Designing a nanobody against a DUF86 domain-containing protein

A tyrosine on one of the target's helices is the landmark of this site, offering a ring to lie against and a hydroxyl for hydrogen bonding. The target is a DUF86 domain-containing protein from Aeromonadaceae, and the binder is a nanobody.

Target sequence: MWELDYVHPQQGTTSIDNNGYLSAQQEHLDQCELDLAELQRRLSQAPWSRFEQRAAERTLQLLIKSCIGIAKQWSKQVTGKASNEALTAFNRLTDRQLIQVQIPWRKVVGLRNALVHDYLEVDTDIIRDVIASNYHQPLLEFARQGLIALGSVRSEASQ

Starting nanobody: QVQLVESGGGLVQAGGSLRLSCAVSGRTSSILSTGWFRQAPGKEREFVATIGRVLGMTLYADSVKGRFTISRDTAKNMVFLQMNSLKIEDTALYYCAVRTNYRRPDATKEESMNYWGQGTQVTVSS

A model of the two together, with the target as the first chain:
């Protein structure tokens, strides 16, 4: 009965906090990290093929999507207010001093939006630079920090 | 074809702050990332921080996270390293470096850098 636990109406399993969700997100981040590491390794040896370029774009898109989703859940948890907008969620976390302003989230979200809506117009050098320079690592760190934070509140509520 | 000049080094007491500058000139459009590395006497040069040209993403060595901030002024072709809460072990010759070739991955590795400045000395005293 993974999706529901009615022993404690609103706190036994939170609406977004069941063990399945956090485990699935962690596994997804681990796969993103492995895929990006392999793409980085391949780029060091030769220019990417079209398949590798598409894989890099998709994987980065999914990682940023995860960051946005985690930010929305985390900011809702700490402020009590849902956000429809990614930047609002990141700003709320920054205002609470839970994250620092060092990641340029406006540009990162903009990249994801471009990859979703204007795929063929995204400068491929941007994707290669992000992965070749390990600039995806702060995104993974943010996402994992957020999952830990979401899990910690759930643990405290269960105690 | 890229020239790098560091400045801002000096002597500072532990707990103090210092700001390093790197003036970048030449073929700046070829730059993928700009970084800071440091070398203490008798030790290998180690990564400190890097910033990407397009998105401005940053990476830091674990030893400096939370204390150092890399930033840039794109209009002036300047990159800065703000160093706060300095420790004696931060004493080193600090180098600015640029990476211009994406086939050398990992902007945190000195082997990936294509051009280097001359270095500026930072000395932290007790």
């Amino acid at each position: 009965m993974w999706e529901l636990d009615y022993v404690h109406p609103q706190q036994g399993t939170t609406s977004i906090d069941n063990n399945g969700y956090l485990s699935a997100q962690q596994e997804h981040l681990d796969q993103c990290e492995l895929d990006l590491a392999e793409l980085q390794r391949r780029l060091s040896q030769a220019p990417w093929s079209r398949f590798e370029q598409r894989a890099a774009e998709r994987t980065l898109q999914l990682l940023i999507k995860s960051c946005i989703g985690i930010a929305k859940q985390w900011s809702k948890q700490v402020t009590g207010k849902a956000s429809n907008e990614a930047l609002t969620a990141f700003n709320r976390l920054t205002d609470r001093q839970l994250i620092q302003v060092q990641i340029p989230w406006r540009k990162v979200v903009g990249l994801r939006n471009a990859l979703v809506h204007d795929y063929l117009e995204v400068d491929t050098d941007i994707i290669r630079d992000v992965i070749a320079s390990n600039y995806h690592q702060p995104l993974l760190e943010f996402a994992r920090q957020g999952l830990i934070a979401l899990g910690s509140v759930r643990s405290e509520a269960s105690q | 074809q890229v020239q790098l000049v560091e400045s801002g080094g000096g002597l500072v007491q532990a707990g103090g702050s210092l700001r390093l500058s790197c003036a970048v000139s030449g073929r700046t459009s070829s730059i993928l990332s700009t970084g800071w590395f440091r070398q203490a006497p008798g030790k290998e040069r180690e990564f400190v921080a890097t910033i990407g040209r397009v998105l401005g993403m940053t990476l830091y060595a674990d030893s400096v996270k939370g204390r150092f901030t890399i930033s840039r002024d794109t209009a002036k072709n300047m990159v800065f390293l703000q160093m706060n809460s300095l420790k004696i072990e931060d004493t080193a010759l600090y180098y600015c470096a640029v990476r211009t070739n994406y086939r050398r991955p990992d902007a945190t590795k000195e082997e990936s850098m294509n051009y280097w400045g001359q270095g500026t000395q930072v000395t932290v005293s007790s």

Every structure here is modeled, and every verdict on binding is a prediction drawn from the modeled interface, with nothing measured. Numbering runs sequentially along each chain, not by an antibody scheme.

The tyrosine is target Y135, initially surrounded by binder T50, G52, M57 and L59 of CDR2. CDR3 lies along target R128, D129, A132, S133 and N134. Each candidate is made from and compared with the template, the best design so far.

1. T50L/G52I/L55Y/L59W is predicted to weaken binding greatly. In the template's CDR2, T50 and the G52 backbone hydrogen-bond to target Y135, L59 rests against it, and L55 meets target K107. The candidate cannot be placed reliably on the target. All four side chains grow and a hydroxyl disappears, so crowding and lost hydrogen bonding are plausible causes. The starting design remains the template.

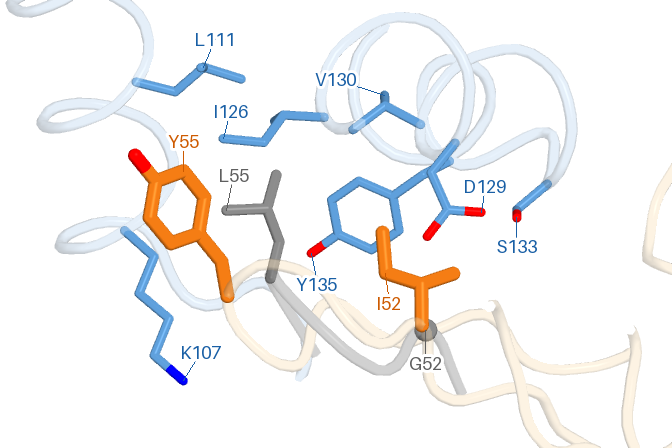
Binder L55Y and G52I near target K107, V130 and Y135, with old side chains gray, new ones orange and target residues blue. Each close-up shows one of several predicted models, with close polar atoms joined by dashes; some don't hold up in repeat predictions, and the text doesn't count them.

2. L32I/V54R/A107S is predicted to strengthen binding greatly. In CDR2, V54 touches only target I126, whereas arginine keeps that contact and forms salt bridges with target D123, D125 and D129. I32 in CDR1 settles against D129, which leucine only grazes, and S107 in CDR3 adds a hydrogen bond to target S133. Binder R99 trades its bonds with D129 and S133 for the target A132 backbone, while binder Y102 gains a hydrogen bond to D129. A positive charge suits this acidic patch, though no mutation is isolated. This becomes the template.

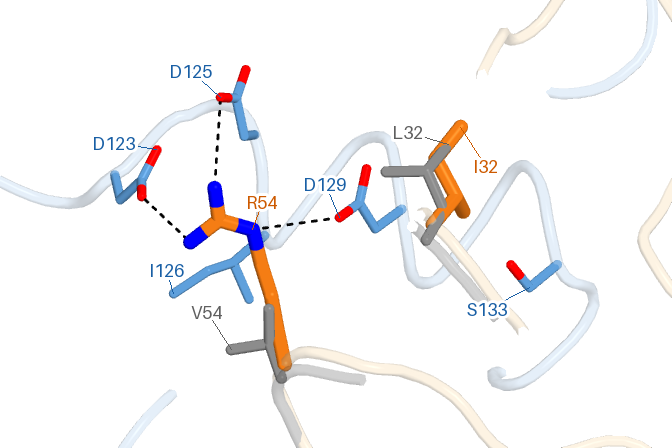
Binder V54R and L32I beside target D123, D125, I126 and D129.

3. I32T/L59A/Y102F underperforms badly in silico and is dropped. In the template, binder I32 contacts target D129, Y102 hydrogen-bonds to it, and L59 covers target N134, Y135 and P138. No dependable complex emerges, but the smaller side chains at 32 and 59 probably give up packing, and phenylalanine lacks the hydroxyl for that bond.

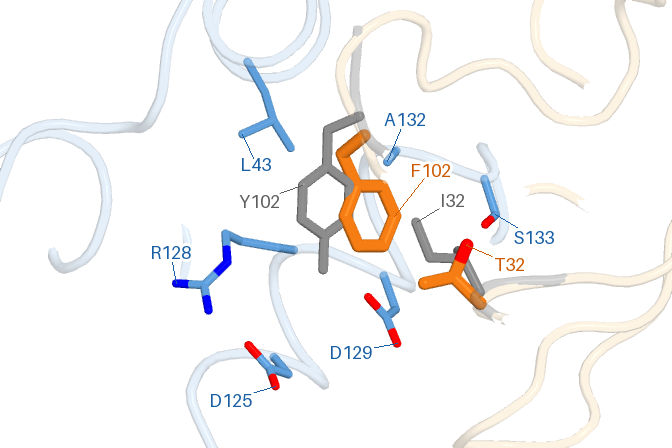
Binder Y102F and I32T, overlaid on the template's pose, near target L43, R128 and D129.

4. S33R/R103T/S107G is much less likely to bind, by the model. Binder S33 in CDR1 sits against target Y135, R103 in CDR3 brushes target S44, and S107 bonds to target S133. The new arrangement is uncertain. Arginine may be too large beside Y135, and glycine removes a hydroxyl while possibly loosening CDR3. The template stands.

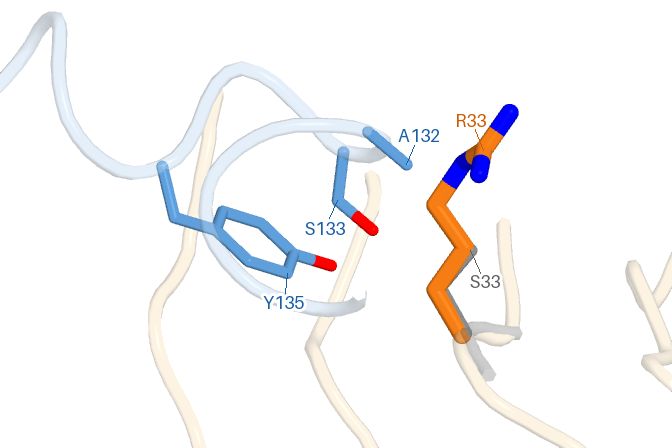
Binder S33R, overlaid on the template's pose, beside target A132, S133 and Y135.

5. R54Y/R99Y/R103M/D106S leaves predicted binding about unchanged. Binder Y54 lies against target I126 and D129 without arginine's salt bridges, and binder Y102 loses its hold on D129. In CDR3, Y99 keeps the bond to the target A132 backbone, M103 meets target S44, Q45 and A46, and S106 hydrogen-bonds to target N134. These gains may offset the losses, suggesting that the salt bridges are replaceable. The candidate is not adopted.

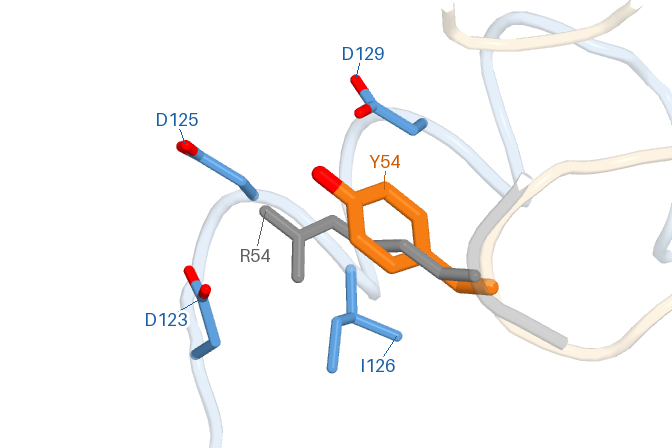
Binder R54Y among target D123, D125, I126 and D129.

6. G56A/M57L/T58L/R104F is computed to be highly unfavorable. Binder M57 nestles among target I103, P104, Y135, P138 and L139, while G56, T58 and R104 only skim the target. The candidate has no trustworthy placement. Branched leucine may fit this hydrophobic patch less well than flexible methionine, or the other mutations may distort their loops. The template is kept.

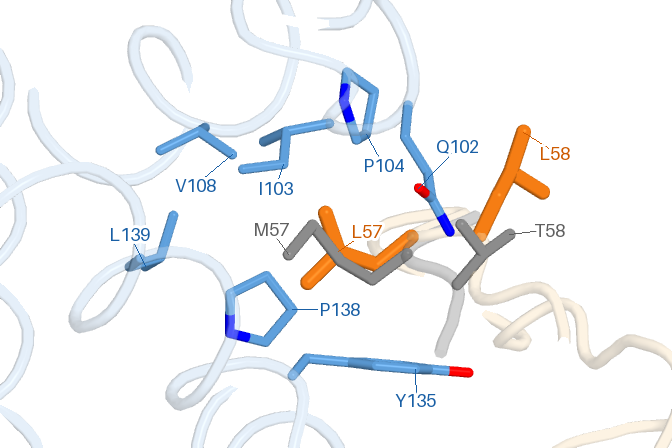
Binder M57L and T58L near target I103, P104, Y135, P138 and L139.

7. Y102V/R103S/S112A outperforms the template in silico. In CDR3, V102 retains contact with target L43, R128 and A132 but gives up tyrosine's bond to D129. Binder position 103 still only grazes target S44, and 112 makes no lasting contact in either form. Binder R54 also loses its salt bridges to target D125 and D129, so the contacts do not explain the gain. All three mutations are carried forward.

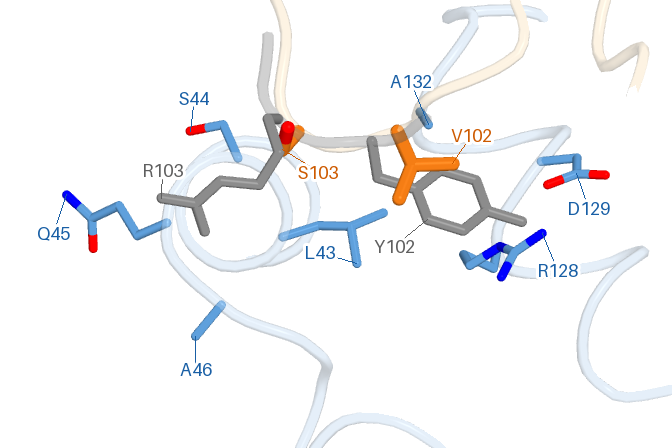
Binder Y102V and R103S near target L43, S44, R128 and A132.

8. R53S/R99A/K109R/E110V is more likely to bind, by the model. Binder 53 in CDR2 and 109 and 110 in CDR3 have no stable target contact before or after, and A99 gives up arginine's bond to the target A132 backbone. Elsewhere, binder S33 gains a hydrogen bond to target Y135, and binder R54 meets target D125 but nears the like-charged R128. Binder T50 and L55 lose some packing, and S107 loses a hydrogen bond to target S133. The benefit may be indirect, through loop shape. This is the new template.

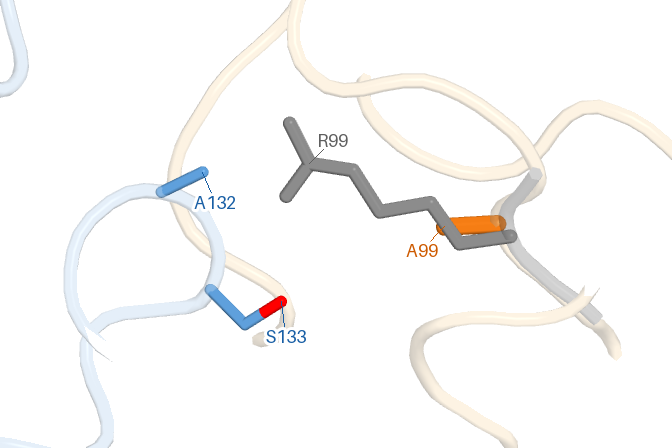
Binder R99A beside target A132 and S133.

9. I32V/S33G/I51V is predicted to weaken binding and is set aside. Binder V32 still touches target D129, and V51 in CDR2 preserves the backbone hydrogen bond to target Y135. G33, however, loses serine's bond to Y135 and most of its contact, which is the likeliest cost. Binder D106 also leaves target N134, while binder T50 regains packing against Y135.

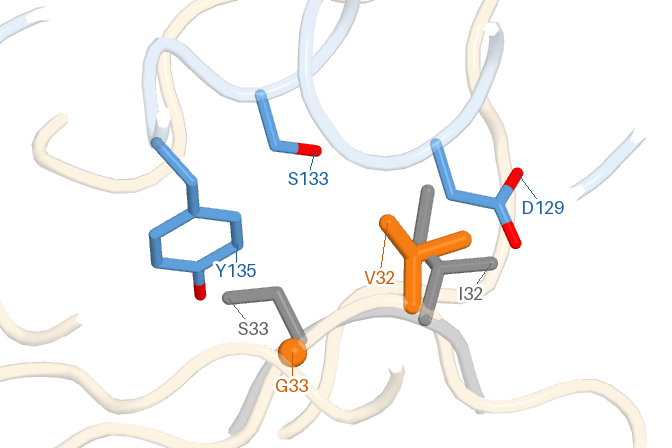
Binder I32V and S33G near target D129, S133 and Y135.

10. I51V/D106E/S107R underperforms by a wide margin in silico. In the template, binder D106 and S107 pair backbone to backbone with target A132 and S133. Now E106 merely brushes target S44, R107 has no lasting contact, and binder P105 leaves A132, although V51 keeps its bond to target Y135. The longer side chains probably displace this closely fitted stretch of CDR3. The template stays.

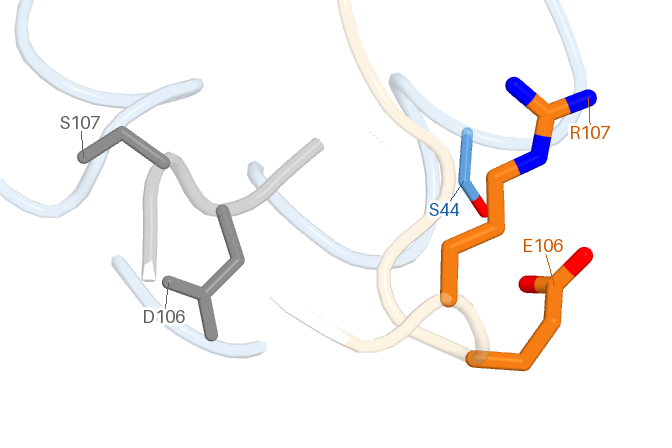
Binder D106E and S107R near target S44, with the template overlaid on the new pose.

11. R54V/V102Y/P105V is computed to be strongly unfavorable and is discarded. In this template, binder R54 forms salt bridges with target D123 and, once again, D129; valine touches only target I126. Binder P105 lies against target Q40, S44 and A132, whereas V105 scarcely reaches A132. Binder Y102 lacks valine's contact with A132, and the backbone bonds of D106 and S107 disappear. Proline's rigidity may hold that stretch in register, but the lost charge could matter too.

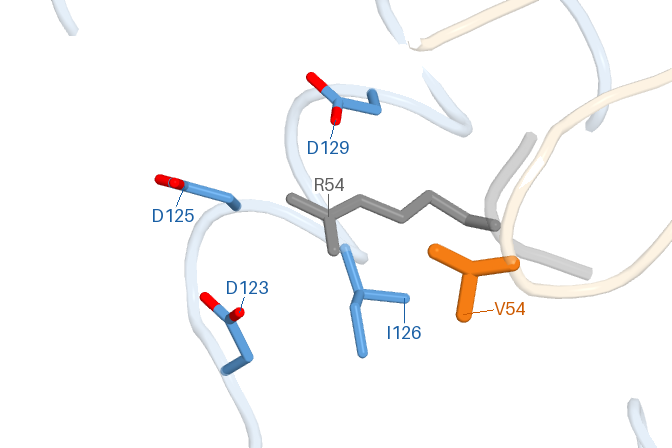
Binder R54V among target D123, D125, I126 and D129.

12. T50Y/R54K/G56V is far less likely to bind, by the model. Binder T50 hydrogen-bonds to target Y135, R54 engages the aspartates, and G56 skims target P104. The new contacts cannot be read with confidence. Lysine preserves the charge, so bulk at 50 or lost backbone freedom at 56 seems more suspect, although lysine also lacks arginine's broad bonding head. The template is unchanged.

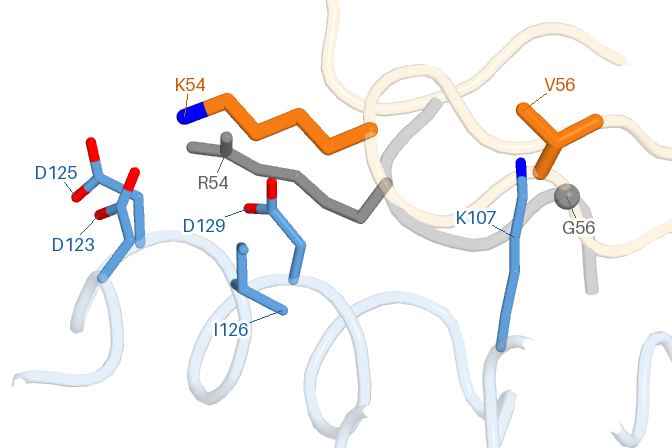
Binder R54K and G56V near target K107, D123, D125 and D129.

13. G52Y/V102I/D106S is predicted to weaken binding sharply and is not kept. Binder G52 bonds through its backbone to target Y135, V102 contacts target L43, R128 and A132, and D106 pairs with the A132 backbone. The candidate finds no convincing position. Since D106S is tolerated in candidate 5 and V102I is conservative, a ring replacing glycine beside Y135 is the most plausible cause.

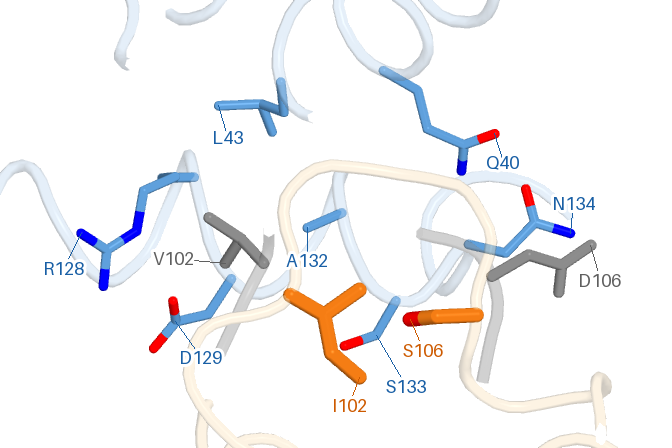
Binder D106S and V102I, overlaid on the template's pose, near target L43, R128, A132 and N134.

14. I32L/R54Y/L55N underperforms heavily in silico. Binder I32 contacts target D129, R54 bridges to the acidic patch, and L55 now rests on target V130. No reliable complex is obtained. L32 and Y54 each appear in earlier designs with defined interfaces, so polar asparagine facing V130, or the combination, may be responsible. The template holds.

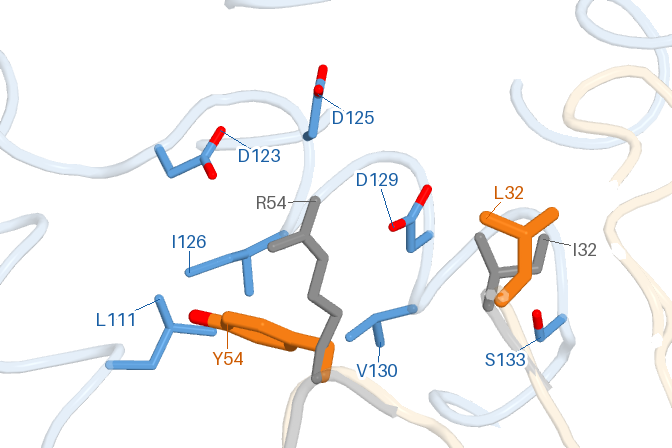
Binder R54Y and I32L, overlaid on the template's pose, near target D123, I126, D129 and V130.

15. I51V/L55M/L59K/S107G is computed to be very unfavorable and is dropped. In the template, binder I51 bonds to target Y135, L55 meets target V130, L59 covers target N134, Y135 and P138, and S107 bonds to target S133. The candidate's placement is unresolved. Lysine would bring charge to a largely nonpolar surface and glycine may slacken CDR3, but their effects cannot be separated.

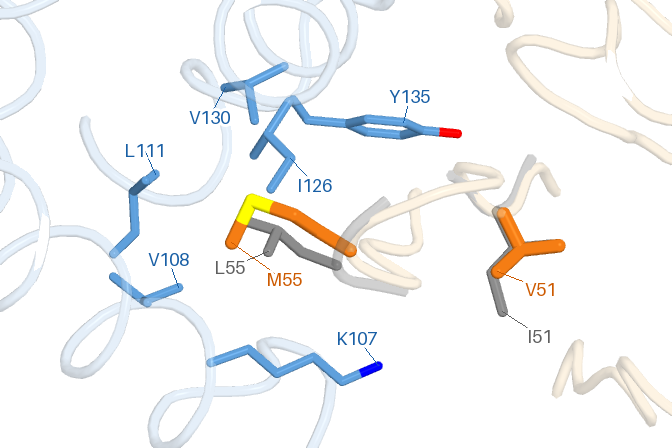
Binder L55M and I51V near target K107, L111, V130 and Y135.

The best design is candidate 8, which carries L32I/R53S/V54R/R99A/Y102V/R103S/A107S/K109R/E110V/S112A. It is predicted to bind far better than the start, and its interface is modeled with confidence.

Final nanobody: QVQLVESGGGLVQAGGSLRLSCAVSGRTSSIISTGWFRQAPGKEREFVATIGSRLGMTLYADSVKGRFTISRDTAKNMVFLQMNSLKIEDTALYYCAVATNVSRPDSTRVEAMNYWGQGTQVTVSS

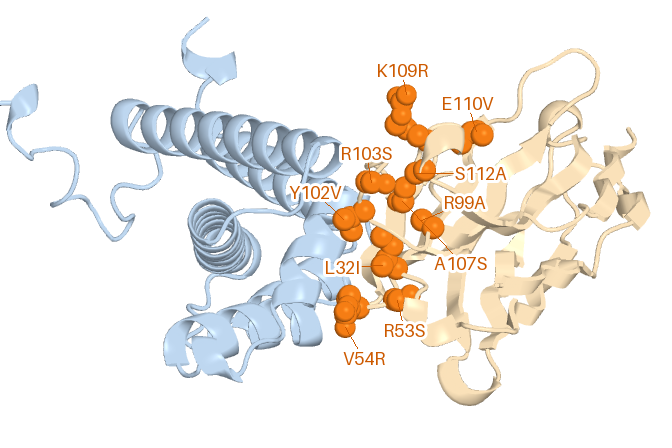
The final complex, with the target pale blue, the binder pale orange and side chains that differ from the start as orange spheres.

Because mutations come in groups, the preferences at single positions are inferences. Around target Y135, the predictions favor small binder residues and hydrogen bonds, supplied by S33, T50 and the backbones of I51 and G52. Hydrophobic M57 and L59 cover that tyrosine and neighboring target P138, while binder L55 meets target V130. At the target's acidic patch, they favor arginine at binder 54 with I32 nearby, although tyrosine at 54 is tolerated in one combination.

Along target A132 and S133, the predictions favor a close-fitting CDR3, with compact, nonpolar V102, rigid P105, and short side chains at 106 and 107 that let the backbones pair. They disfavor combinations that add bulk at binder 33, 50 or 52, replace M57 or L59, put glycine at 33 or 107, or lengthen the side chains at 106 and 107.